Engineer: The target is a C1q domain-containing protein from Streptomyces: MKNAAHGIGMRSRRARLTALASCALALSLGIATPATAAQATTERPTVSSSPDPGTEGCGKDPKRGCKQQVDVGASVFRDQSPQTVPSSTLTRVLFDQALYDTDAMFDPANSTLVVNTPGRYLLTANVSWGNLTVGGNRAHDVFLAVNGGVVAFNEQRAVSSFATQAVTTVIELDEGDVISVELFQNTGNDAISQTVVGNNDDPLAPVLQAELLEPGDPA

The starting minibinder is: MSEKERKRERKKEIRKRIKELEEELEEFRNALSNEELAESDDFFQLYKEHIGARFMLGGGDPDLF

Analyst: All structures and binding outcomes here are computed, not measured.

Engineer: The first step pairs Tyr47→Ala with Leu57→Ile in the binder's third helix. Tyr47 hydrogen-bonds to the target's Asp141 and rests against its Phe143 and Phe184, while Leu57 touches its Gly149. What happens?

Analyst: The pair is predicted to diminish binding greatly, so the starting design remains our template, the best so far. No reliable placement emerges. Losing the tyrosine ring is a likely cause, though the changes aren't separated.

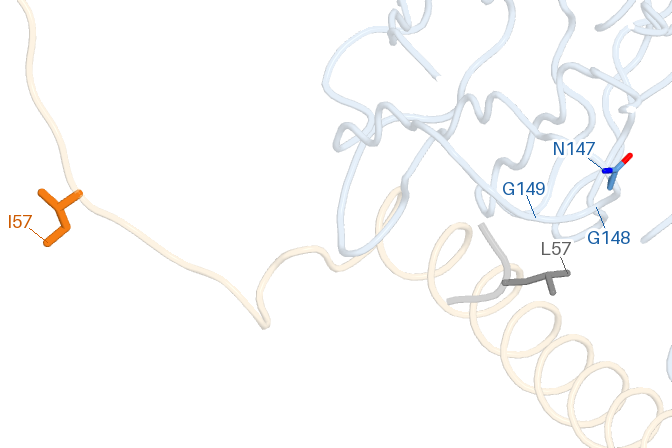
Leu57→Ile near target Asn147, Gly148 and Gly149, with the old side chain gray, the new one orange and target residues blue. Each close-up shows one of several predicted models, with close polar atoms joined by dashes; some don't hold up in repeat predictions, and the text doesn't count them.

Engineer: What about Ser33→Phe with Phe55→Met? Ser33 sits in a loop without steady target contact, and Phe55, in helix three, lies against target Val150 and Phe153.

Analyst: That variant comes out far behind in the prediction and is dropped. Its position on the target is uncertain, so contacts can't tell us which change is responsible.

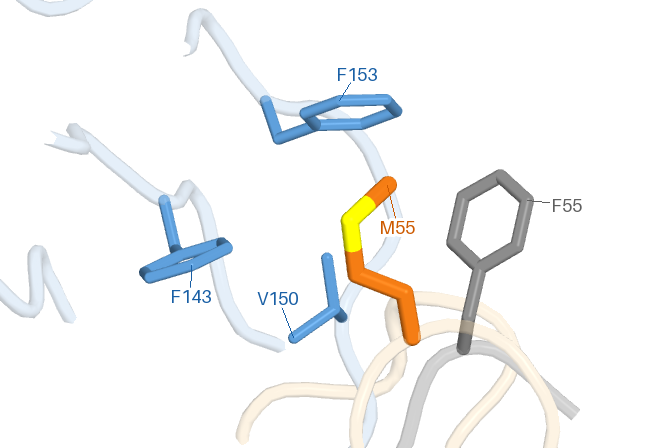
Phe55→Met beside target Phe143, Val150 and Phe153.

Engineer: Phe44, in helix three, only grazes target Phe184 and Asn186. How does Phe44→Tyr fare?

Analyst: It is predicted to boost binding and joins the template. The binder shifts, and Tyr44 hydrogen-bonds to target Glu155. The added hydroxyl probably gives an underused ring a way to engage that carboxylate.

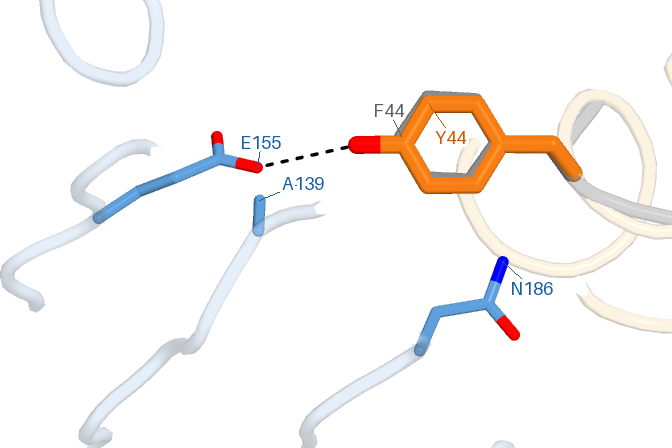
Phe44→Tyr with target Ala139, Glu155 and Asn186.

Engineer: And Tyr47→Trp, replacing the side chain that meets target Asp141, Phe143 and Phe184?

Analyst: Predicted binding is about the same, so Tyr47 stays. Tryptophan keeps both phenylalanine contacts and reaches target Leu90, but lacks the Asp141 bond. As the binder moves, its Ala38 gains a backbone hydrogen bond to target Arg138, its Tyr44 and Lys48 lose target Glu155, and its Arg54 stops resting on target Val150. The gains may offset the losses.

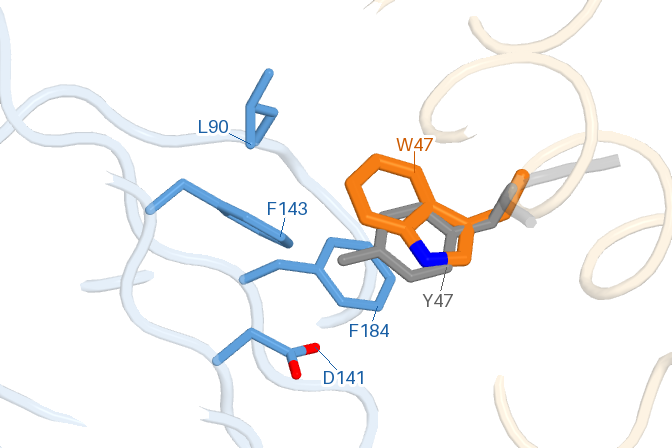
Tyr47→Trp among target Leu90, Asp141, Phe143 and Phe184.

Engineer: In helix two, Asn34 touches target Ser87 and Gly188. What does Asn34→Ser do?

Analyst: It comes out level in the prediction, leaving the template alone. The binder resettles and serine retains only the Gly188 contact, suggesting that touching Ser87 adds little.

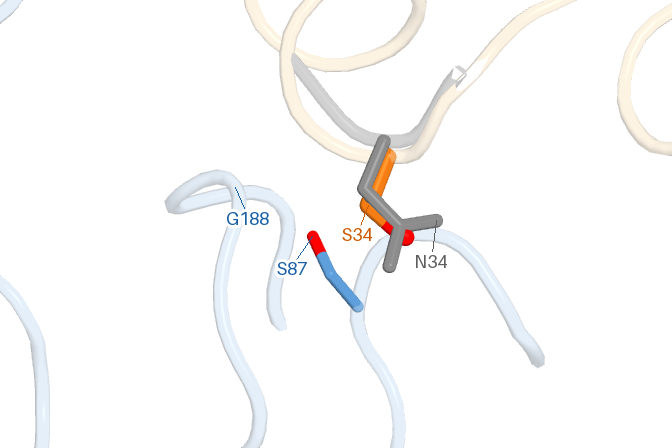
Asn34→Ser near target Ser87 and Gly188.

Engineer: Next come Met56→Glu and Gly58→Ala, in helix three. Met56 has no steady target partner, and Gly58 just brushes target Gly149, Val150 and Val151.

Analyst: This design is predicted to bind more tightly, and both changes carry forward. Ala58 settles against Gly149, while Glu56 has no lasting contact. The repositioned binder also brings Tyr47 against target Leu90 and Arg54 into a salt bridge with target Glu182. Alanine may steady the helix and glutamate may suit an exposed site, but neither can be credited alone.

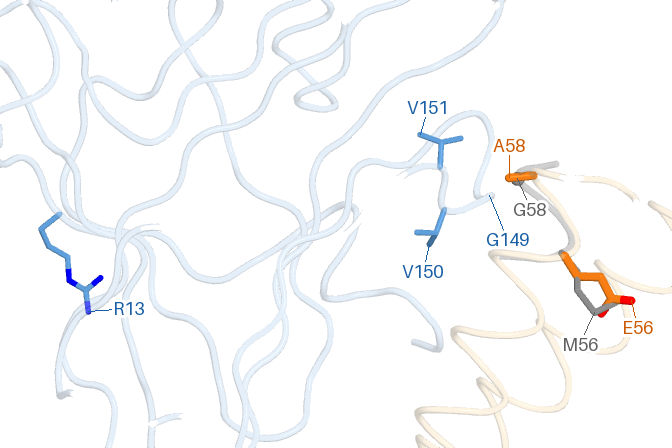
Gly58→Ala and Met56→Glu with target Arg13, Gly149, Val150 and Val151.

Engineer: On this template, Asn34 still touches target Ser87 and Gly188. How does Asn34→Ser do here?

Analyst: Predicted binding is again essentially unchanged, and Asn34 stays. Serine touches just Gly188, and binder Glu39 gains a salt bridge to target Arg138 as the binder shifts, with no evident net benefit.

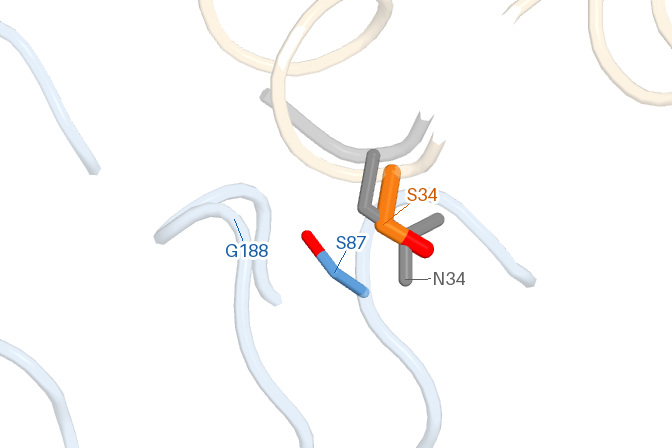
Asn34→Ser beside target Ser87 and Gly188.

Engineer: Arg54, in helix three, has that salt bridge to target Glu182 and hydrogen-bonds to the backbone of target Gly148. It also leans on target Val150, with a hydrogen bond between their backbones. What about Arg54→Val?

Analyst: The variant is far less likely to bind, by the model, and is set aside. There is no dependable bound arrangement. Short, uncharged valine presumably cannot replace arginine's long polar reach, and it also favors helices less.

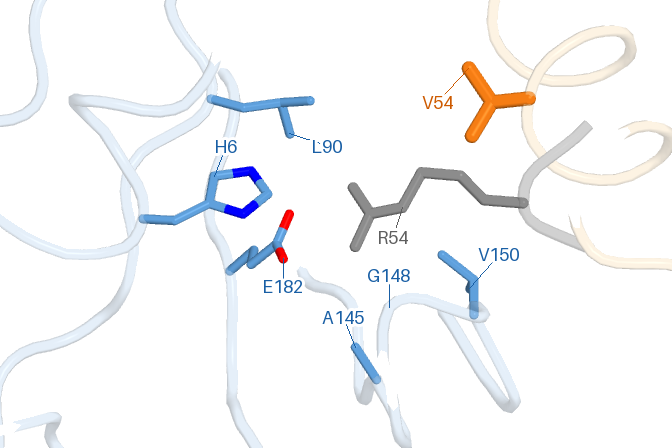
Arg54→Val near target Gly148, Val150 and Glu182.

Engineer: Arg29, in helix one, hydrogen-bonds to the backbone of target Ser88. What follows from Arg29→Thr?

Analyst: The design is predicted to bind more weakly, so Arg29 remains. The binder shifts and threonine only skims Serine's loop position at Ser88, probably being too short to keep the bond.

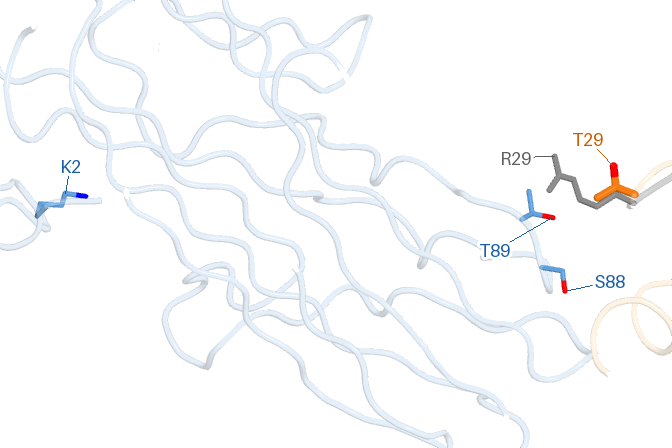
Arg29→Thr with target Lys2, Ser88 and Thr89.

Engineer: Suppose we lengthen the side chain beside target Ser87 and Gly188, with Asn34→Gln?

Analyst: The prediction is roughly a tie, and the template holds. In a shifted arrangement, glutamine touches Ser87 and hydrogen-bonds to both the backbone and side chain of target Asp190, while binder Glu39 pairs with target Arg138. Such bonds may barely repay the cost of displacing water.

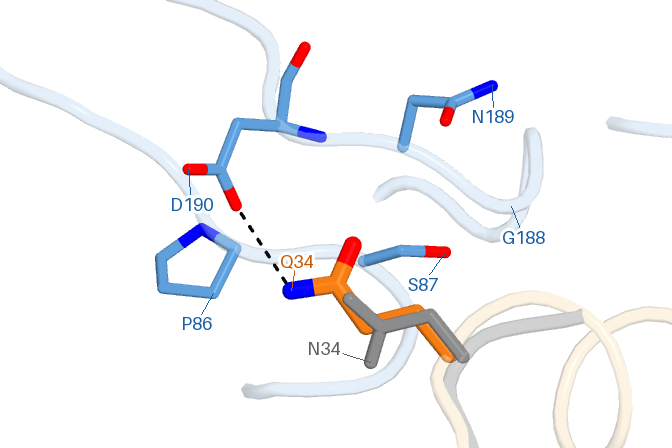
Asn34→Gln near target Ser87, Gly188 and Asp190.

Engineer: And Glu22→Asp, at a helix-one position with no steady target contact?

Analyst: It makes little difference to predicted binding and isn't kept. Asp22 has no target partner either, which may be why. The binder moves, its Glu39 pairing with target Arg138 and its Leu57 touching target Gly148, while its Lys48 loses the salt bridge to target Glu155.

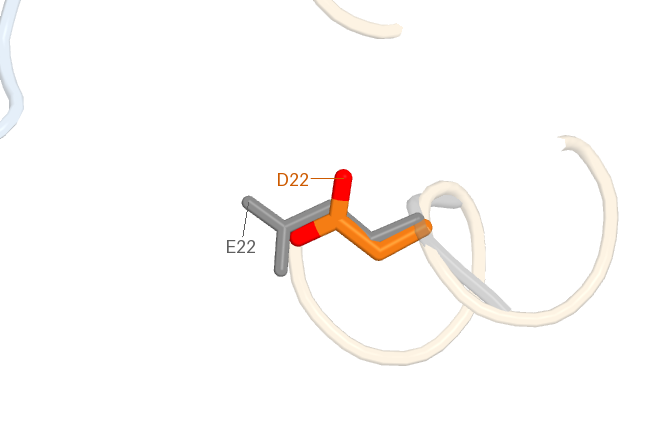
Glu22→Asp, with no target residue close enough to draw.

Engineer: This step combines Arg29→Glu and Tyr47→Gly. Arg29 bonds to the target's Ser88 backbone, and Tyr47 meets its Leu90, Asp141, Phe143 and Phe184.

Analyst: Together they are predicted to diminish binding sharply, and neither is adopted. The model cannot place the binder with confidence. Glutamate's side chain cannot donate arginine's hydrogen bond, and glycine removes the ring and loosens helices, so either or both could be responsible.

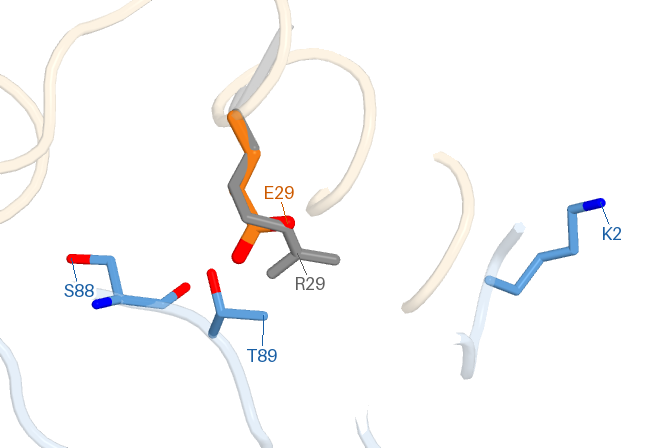
Arg29→Glu with target Lys2, Ser88 and Thr89.

Engineer: What about Arg54→Asp, where arginine engages target Gly148, Val150 and Glu182?

Analyst: That design is predicted to bind much more weakly, so the template keeps Arg54. No trustworthy complex emerges. Aspartate might repel Glu182, but neutral valine also fares badly, which points to losing arginine's interactions as the shared cause.

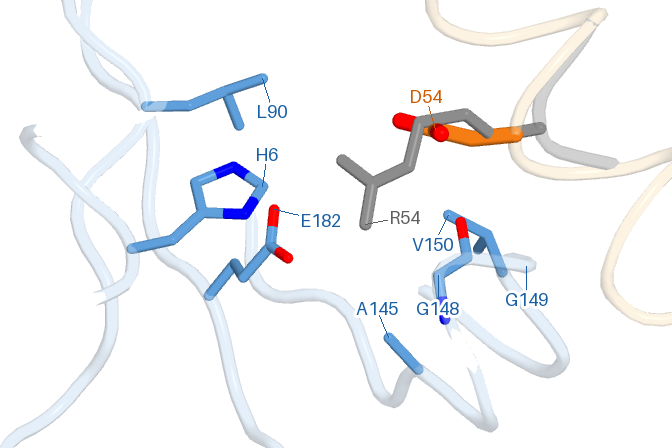
Arg54→Asp near target Gly148, Gly149, Val150 and Glu182.

Engineer: Phe55 lies against target Val150 and Phe153. How does Phe55→Ile turn out?

Analyst: It comes out ahead in the prediction and enters the template. Isoleucine keeps both partners. Binder Glu39 gains the salt bridge to target Arg138 and binder Phe65 reaches target Asp141, while binder Lys48 loses target Glu155. A compact, branched side chain may fit this hydrophobic patch better, though its unchanged partners leave the reason open.

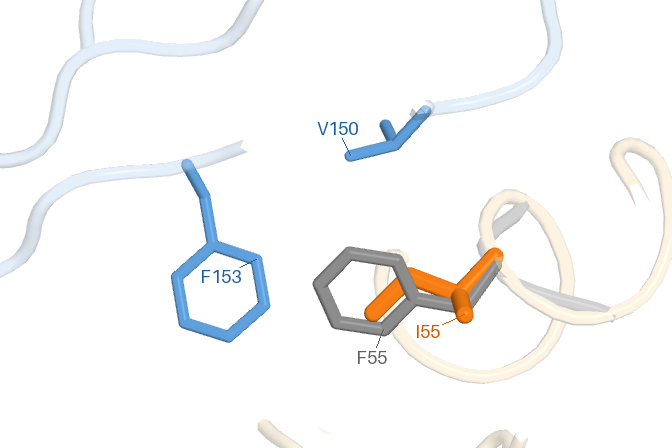
Phe55→Ile beside target Val150 and Phe153.

Engineer: And Tyr47→Met, where tyrosine touches target Leu90, Phe143 and Phe184 and bonds to target Asp141?

Analyst: By the model, this variant is far less likely to bind, and Tyr47 stays. Methionine keeps Leu90 and Phe184 but loses Phe143 and Asp141, and the shifted binder's Tyr44 loses its bond to target Glu155. Tryptophan gives up those same hydrogen bonds at no clear cost, so an aromatic ring against Phe143 seems to be what matters.

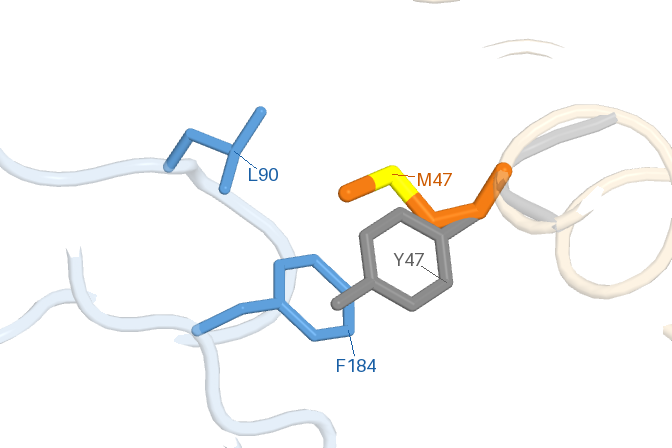
Tyr47→Met with target Leu90 and Phe184.

Engineer: Which design is best overall?

Analyst: The one carrying Phe44→Tyr, Phe55→Ile, Met56→Glu and Gly58→Ala. It is predicted to bind far more tightly than the start, with a confidently modelled interface: MSEKERKRERKKEIRKRIKELEEELEEFRNALSNEELAESDDFYQLYKEHIGARIELAGGDPDLF

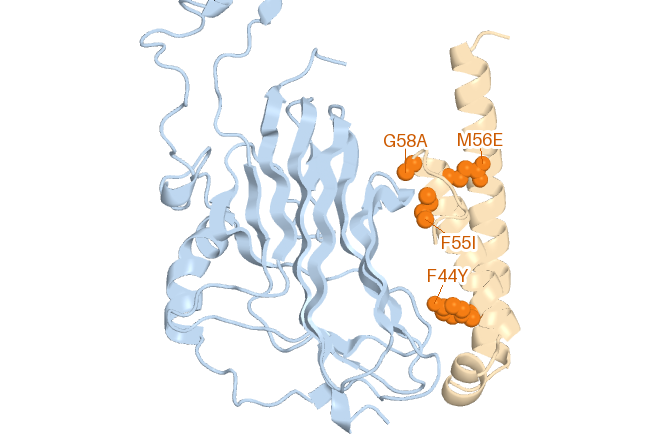
The whole final complex, with the target pale blue, the binder pale orange and side chains that differ from the start as orange spheres.

Engineer: So what does this target want from a binder?

Analyst: The predictions favor a helix laid against the target's hydrophobic strand residues, with polar groups reaching nearby acids. Binder position 47 calls for an aromatic ring, tyrosine or tryptophan, against target Leu90, Phe143 and Phe184. Position 54 favors arginine, reaching target Glu182 and the Gly148 backbone. Tyrosine is preferred over phenylalanine at 44, facing target Glu155, and isoleucine over phenylalanine at 55, on target Val150 and Phe153.

Binder Arg29 adds a predicted hold on the target's Ser88 loop, and binder Glu56 and Ala58 are favored as a pair. Positions 22 and 34 tolerate the conservative changes tried, and extra hydrogen bonds at 34 bring no clear gain.

The predictions argue against nonaromatic residues at 47, short or acidic ones at 54, threonine at 29, and combining Phe33 with Met55 in the binder.